Our target was an OmpH family outer membrane protein from Persephonella. The site lay along its helices, where hydrophobic side chains sat among many lysines and glutamates.

This was the target sequence: MRRLFFMFTFLIIFTGVSYGQNVAYLDIQKVMNMSKEGLKYKEEIKEKIRYYEEKVKELENKIAEIEKQLESPVLSEEGRKKKSEEKRKLERELSRIEQEANEELSKMKAEAEQKLVKKIIEVVKDYSEKNNIDLVFIGGMYSGVLYASPKIDITDEIIKRMGEGEK

And this was the starting minibinder, 72 residues long: MDYEKFLSGFSKEQLENLLIILENGFDPEFMASSTPEEVAEAAKAGDPNYIPFLTFRESRQMKRAARKLLRR

Backbone model:
Amino acid sequence: MRRLFFMFTFLIIFTGVSYGQNVAYLDIQKVMNMSKEGLKYKEEIKEKIRYYEEKVKELENKIAEIEKQLESPVLSEEGRKKKSEEKRKLERELSRIEQEANEELSKMKAEAEQKLVKKIIEVVKDYSEKNNIDLVFIGGMYSGVLYASPKIDITDEIIKRMGEGEK
Amino acid sequence: MDYEKFLSGFSKEQLENLLIILENGFDPEFMASSTPEEVAEAAKAGDPNYIPFLTFRESRQMKRAARKLLRR
């Protein structure tokens, strides 16, 4: 008959294997750029880019037409001055639109990043609590994470959960 | 930045590569950005599939400078 001590020791060893700290790794940049919510914000930004490109193209076409007219040898000095002034007005408007586009697009990207980070934290917290994950490391050039095995990498699972509408 | 001066030493092929890269570079990548110098190095390397993450103004101004230099 084996001693009760050996049976108790076997049970402790078996349950002890279950007590290891669980850590995970997350490529937060990949989640932001490849999740359904991230792709939705990217499409909104791309639509705004197309809007500003169209506005810039319209102004560039008007400027190019005036430049062609200024090549005419039959244009009077007064006509030439008037067209040059019109060209300068259009060039100032082009610069204004480029500045507006830069400000609006930078704002849209920053707001989308803020919303994505907030949702990622919520999804990662919920997933970690359900899966007994105690700590999640994020990657990046300056993160201090040299290597994470696929076993602890939850990136693809979080990407999936970002798109499911789950809490 | 004075993009005409910055690009003045580029060959015709390098300027053409730059335009290809800049035409592909409107995909905003979150938590990333490019510098004009990084985009220029990709153009010199001849990587037409490099995706730059420049601001709208930087991309527009680099394109305009590259097109102007190609007309020389």

The binder met the site with a loop around position 30 and with its fourth helix. Every structure and outcome here was a computer prediction, with nothing measured. Each round was compared with the parent sequence, the best design up to that point.

Round one was F30H. The binder's loop residue F30 nestled among target residues including M32, I45 and L116. Placed in the parent, the mutation seemed unfavorable to predicted binding. No reliable pose emerged; histidine was perhaps too small and polar for that pocket.

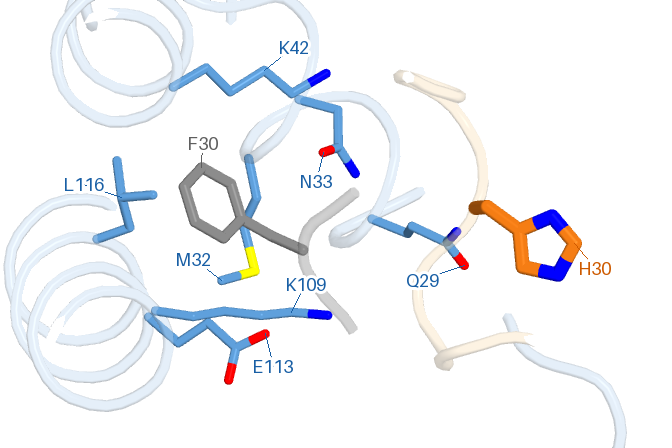
F30H overlaid on the parent's pose, with the old side chain gray, the new one orange, and target residues including M32, K42 and L116 blue. Dashes in these pictures mark polar contacts in a single prediction; only those that persist from model to model count as bonds in the text.

Round two, P28W, replaced a loop proline resting against target K42, I45 and K46. With tryptophan in the sequence, affinity was expected to be lower. The binder could not be placed confidently, possibly because of the added bulk or the loss of proline's rigidity.

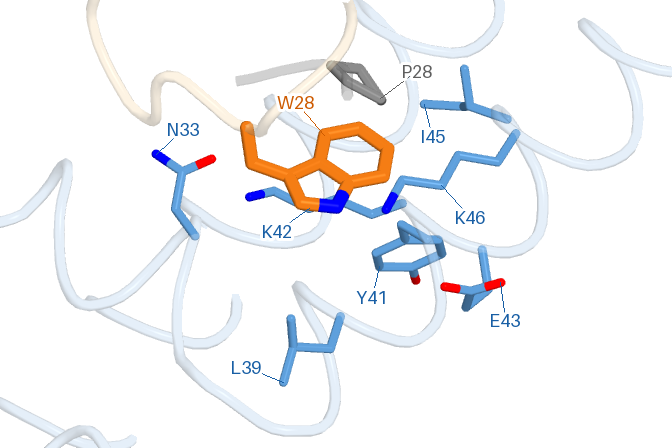
P28W overlaid on the parent's pose, beside target K42, I45 and K46.

Round three, F30Y, added a hydroxyl to the ring lying against target M32, A112 and E113. On this prediction, it would weaken binding. The pose was again uncertain, and I suspect the pocket had little room for a buried polar group.

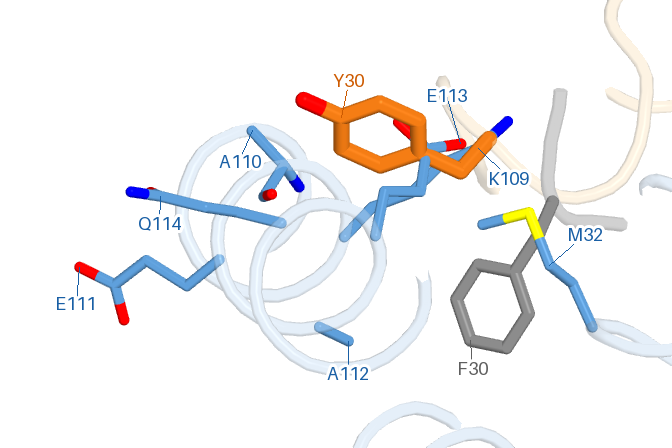
F30Y overlaid on the parent's pose, near target M32, A112 and E113.

Round four, R57A, removed a fourth-helix arginine that hydrogen-bonded to target Q99 and leaned on N102. This seemed highly favorable to modelled binding, and it was carried forward. The backbone of A57 bonded to target N102, binder T55 lost its bond there, and binder Q61 gained one to target E98. The smaller residue may have let the helix settle differently.

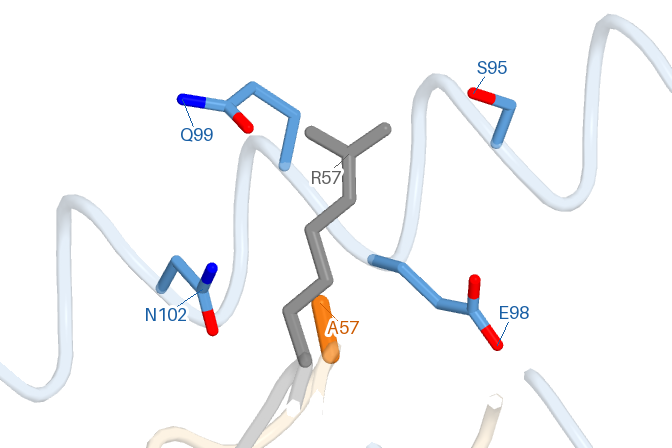
R57A with target E98, Q99 and N102.

Round five was F26K, at a loop phenylalanine lying against target I49. Once lysine was in, predicted affinity was higher, making F26K/R57A the parent. K26 only grazed I49, and binder P28 lost contact with that residue too, so the contacts did not explain the gain.

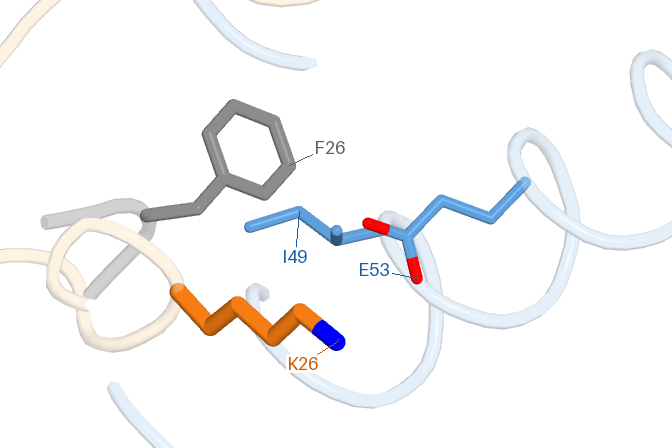
F26K with target I49 and E53.

Round six, A57R, restored arginine where alanine's backbone had bonded to target N102. By the prediction, this would strengthen binding, and the parent now carried F26K alone. Arginine kept the backbone bond and added packing against N102. Given round four, the preference here apparently depended on the rest of the sequence.

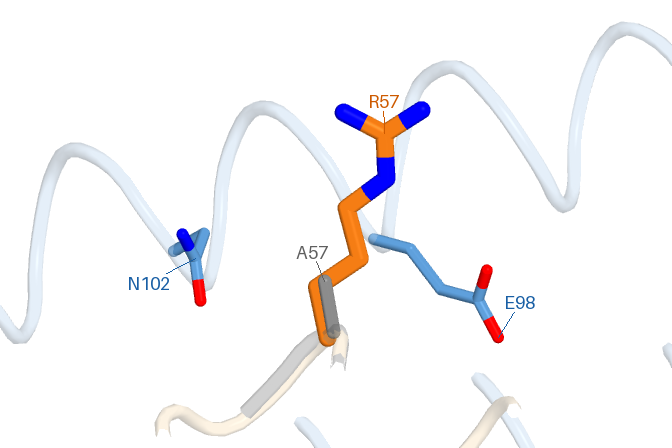
A57R with target E98 and N102.

Round seven, E29Q, neutralized a loop glutamate that paired with target K42, touched N33 and bonded to K109 through its backbone. The mutation appeared to hurt computed binding. Glutamine merely brushed those residues, and binder F30 and M31 lost their backbone bonds to target Q29. The salt bridge probably helped seat the loop.

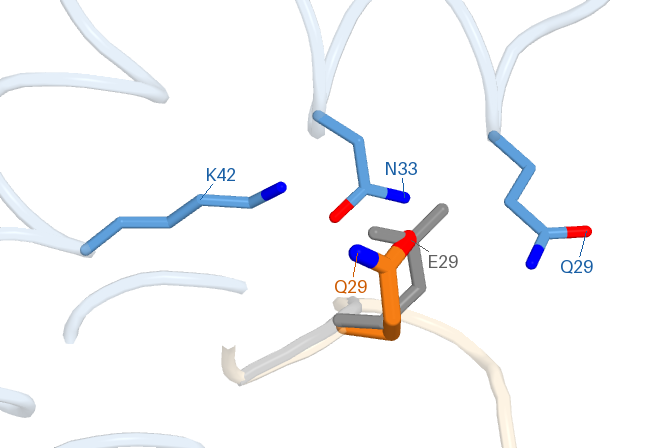
Binder mutation E29Q with target Q29, N33 and K42.

Round eight, P28R, returned to the proline against target K42, I45 and K46. With arginine there, expected affinity was much lower. It made only glancing contact, and the loop's backbone bonds to target Q29 disappeared, although binder R60 gained packing. A flexible, positive residue likely fitted poorly between lysines.

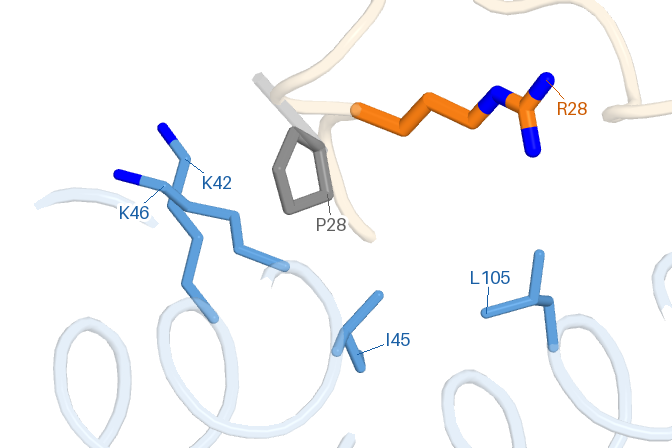
P28R with target K42, I45, K46 and L105.

Round nine, R60M/R64H, changed two fourth-helix arginines. Both formed salt bridges with target E60, and R64 also with E98. Together, the mutations were predicted to make binding weaker. Both replacements scarcely reached the target, though binder K63 now paired with target E53. The lost bridges were a plausible cause, but this round could not separate the mutations.

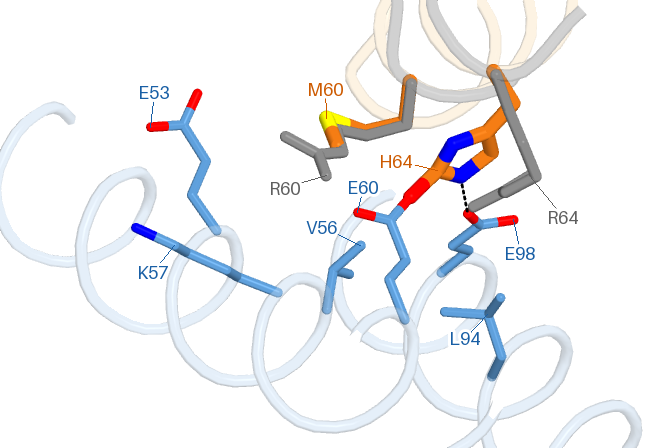
R60M/R64H with target V56, E60, L94 and E98.

Round ten, F30M, put a flexible hydrophobic chain in place of the ring between target M32, Y41, I45 and L116. In the parent sequence, it seemed unfavorable to predicted binding. Methionine stayed in the pocket but no longer packed against target Y41, I45 or K109, suggesting that shape mattered along with hydrophobicity.

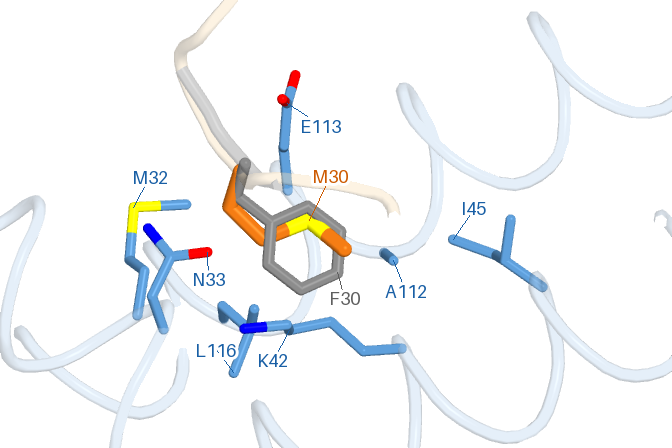
F30M with target M32, I45, A112 and L116.

Round eleven, F30Q, offered an amide to the same pocket around target M32 and L116. Once it was in, computed affinity fell sharply. There was no dependable pose to inspect, but burying a polar group in place of an aromatic ring was presumably costly.

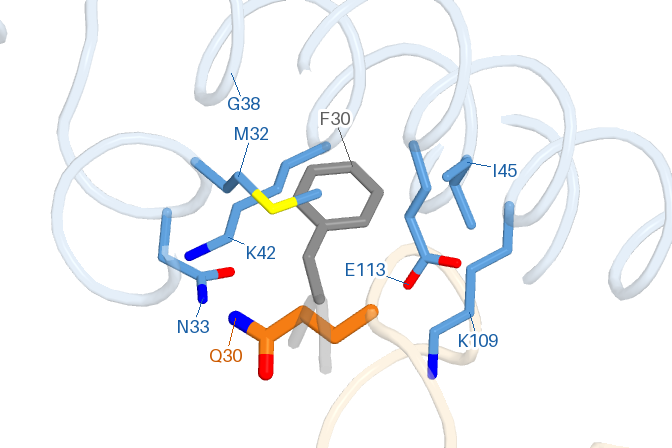
F30Q overlaid on the parent's pose, near target M32, G38 and I45.

Round twelve was F56Q, at the fourth-helix ring that lay against target residues including Y52, V56, A101 and L105. On this prediction, binding would be far weaker. The complex could not be modelled with confidence; the helix had probably lost its hydrophobic anchor.

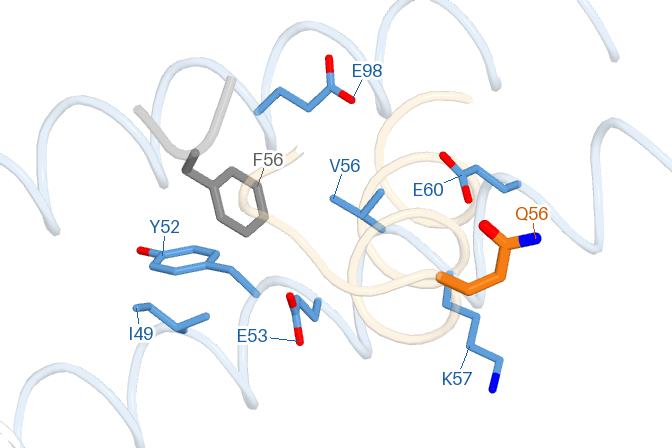
F56Q overlaid on the parent's pose, near target Y52, E53 and V56.

Round thirteen, A32T, enlarged a loop alanine whose backbone bonded to target K109. It looked strongly unfavorable to modelled binding. That bond survived, but binder F30 and M31 lost theirs to target Q29, even as salt bridges formed elsewhere. Threonine's branch, close to the backbone, may have distorted the loop.

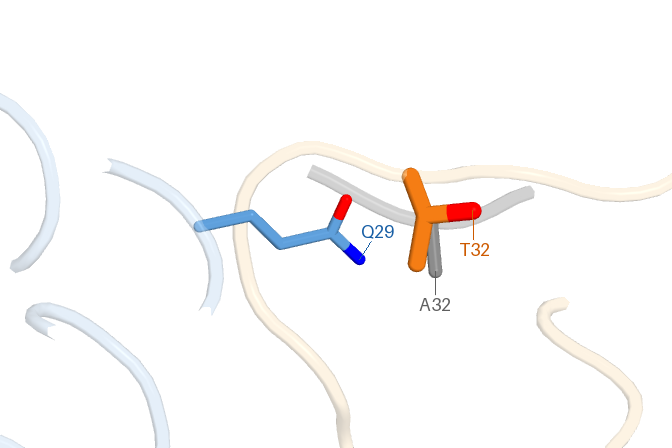
A32T with target Q29.

Round fourteen combined R57A/R60M, replacing arginines that respectively touched target N102 and paired with target E60. With both in the sequence, affinity was predicted to be higher, and this became the parent. A57 packed against target E98, keeping its backbone bond to N102, while M60 lay against target E53 and V56.

Notice that this design differed from round five's only by R60M, and ranked above it. In that background, then, methionine helped, perhaps through its nonpolar packing.

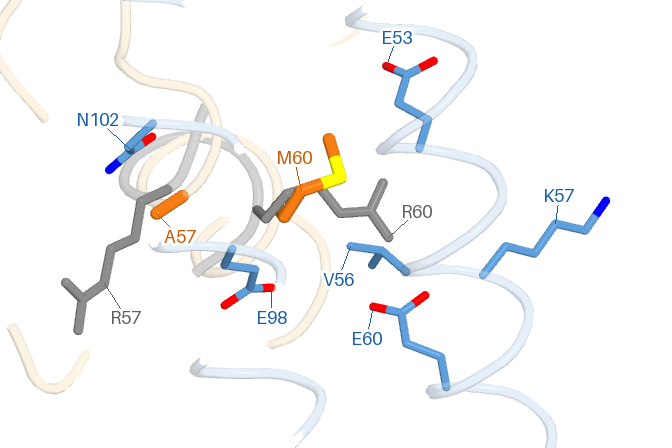
R57A/R60M with target E53, V56, E60, E98 and N102.

Round fifteen, R64K, exchanged an arginine that bridged target E60 and E98 and rested on L94. According to the prediction, this would greatly weaken binding. Lysine held no lasting contact, and binder Q61 lost its bond to target E98. Charge alone was apparently no substitute for arginine's reach and broad hydrogen-bonding head.

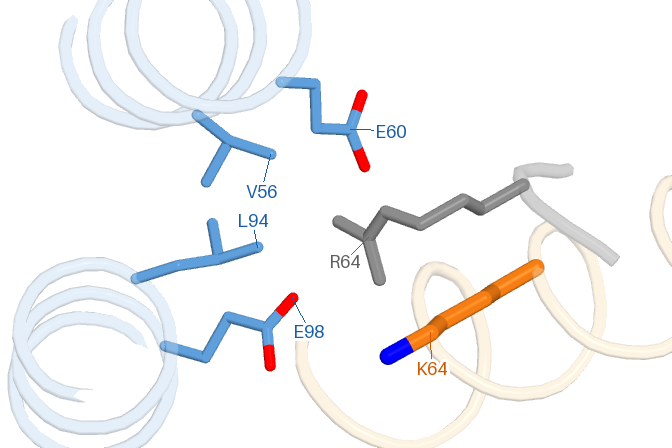
R64K with target E60, L94 and E98.

Round sixteen, E29T, shortened the loop residue that paired with target K42 and hydrogen-bonded to N33. The mutation seemed detrimental to predicted binding. Only the backbone bond to target K109 remained, probably because threonine lacked both the length and the charge.

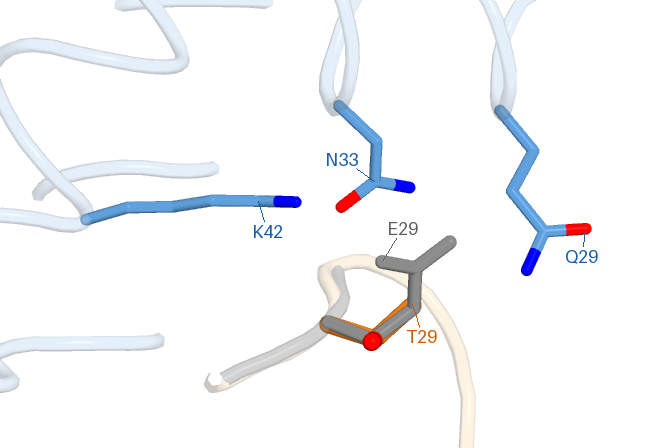
E29T with target Q29, N33 and K42.

Round seventeen was F6M/E29Q. Binder F6, in the first helix, had no regular contact with the target, while E29 engaged target N33, K42 and K109. With the pair in place, expected affinity was lower. M6 stayed out of contact, and the glutamine kept only the backbone bond to K109. That echoed round seven, though F6M was never tested alone.

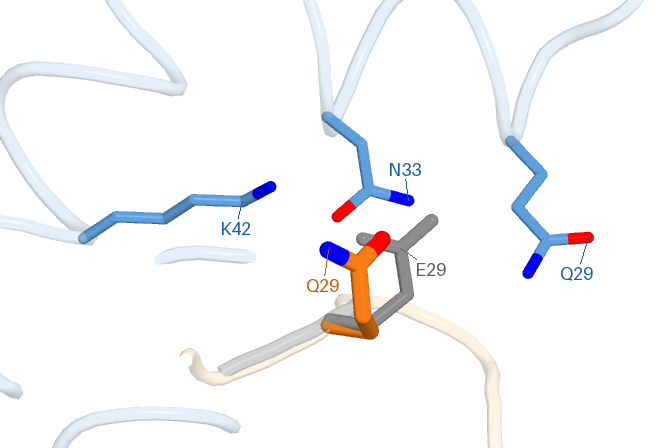
The binder's E29Q mutation with target Q29, N33 and K42.

The best design overall was therefore round fourteen's, carrying F26K/R57A/R60M. It ranked far above the start, with a confidently predicted interface.

Here was its sequence: MDYEKFLSGFSKEQLENLLIILENGKDPEFMASSTPEEVAEAAKAGDPNYIPFLTFAESMQMKRAARKLLRR

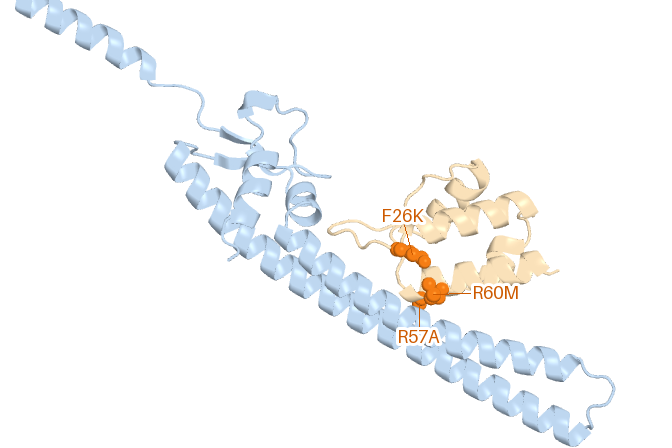
The final complex, with the target pale blue, the binder pale orange and the F26K/R57A/R60M side chains as orange spheres.

So what did this target want? In the binder's loop, the predictions favored phenylalanine at 30, filling the pocket around target M32, I45 and L116. Around it they preferred proline at 28, glutamate at 29 for target K42, and a small alanine at 32. Binder M31 added packing and backbone bonds, and D27 paired with target K46, but neither was varied. Lysine was preferred to phenylalanine at 26, for no evident structural reason.

On the binder's fourth helix, the predictions favored phenylalanine at 56 against the hydrophobic patch, and arginine at 64 spanning target E60 and E98. Methionine suited position 60 alongside binder A57 and R64, while the choice at 57 depended on context. They argued against polar replacements for either anchoring phenylalanine, even tyrosine or methionine at 30, bulkier residues at 28 or 32, a neutral residue at 29, and lysine at 64.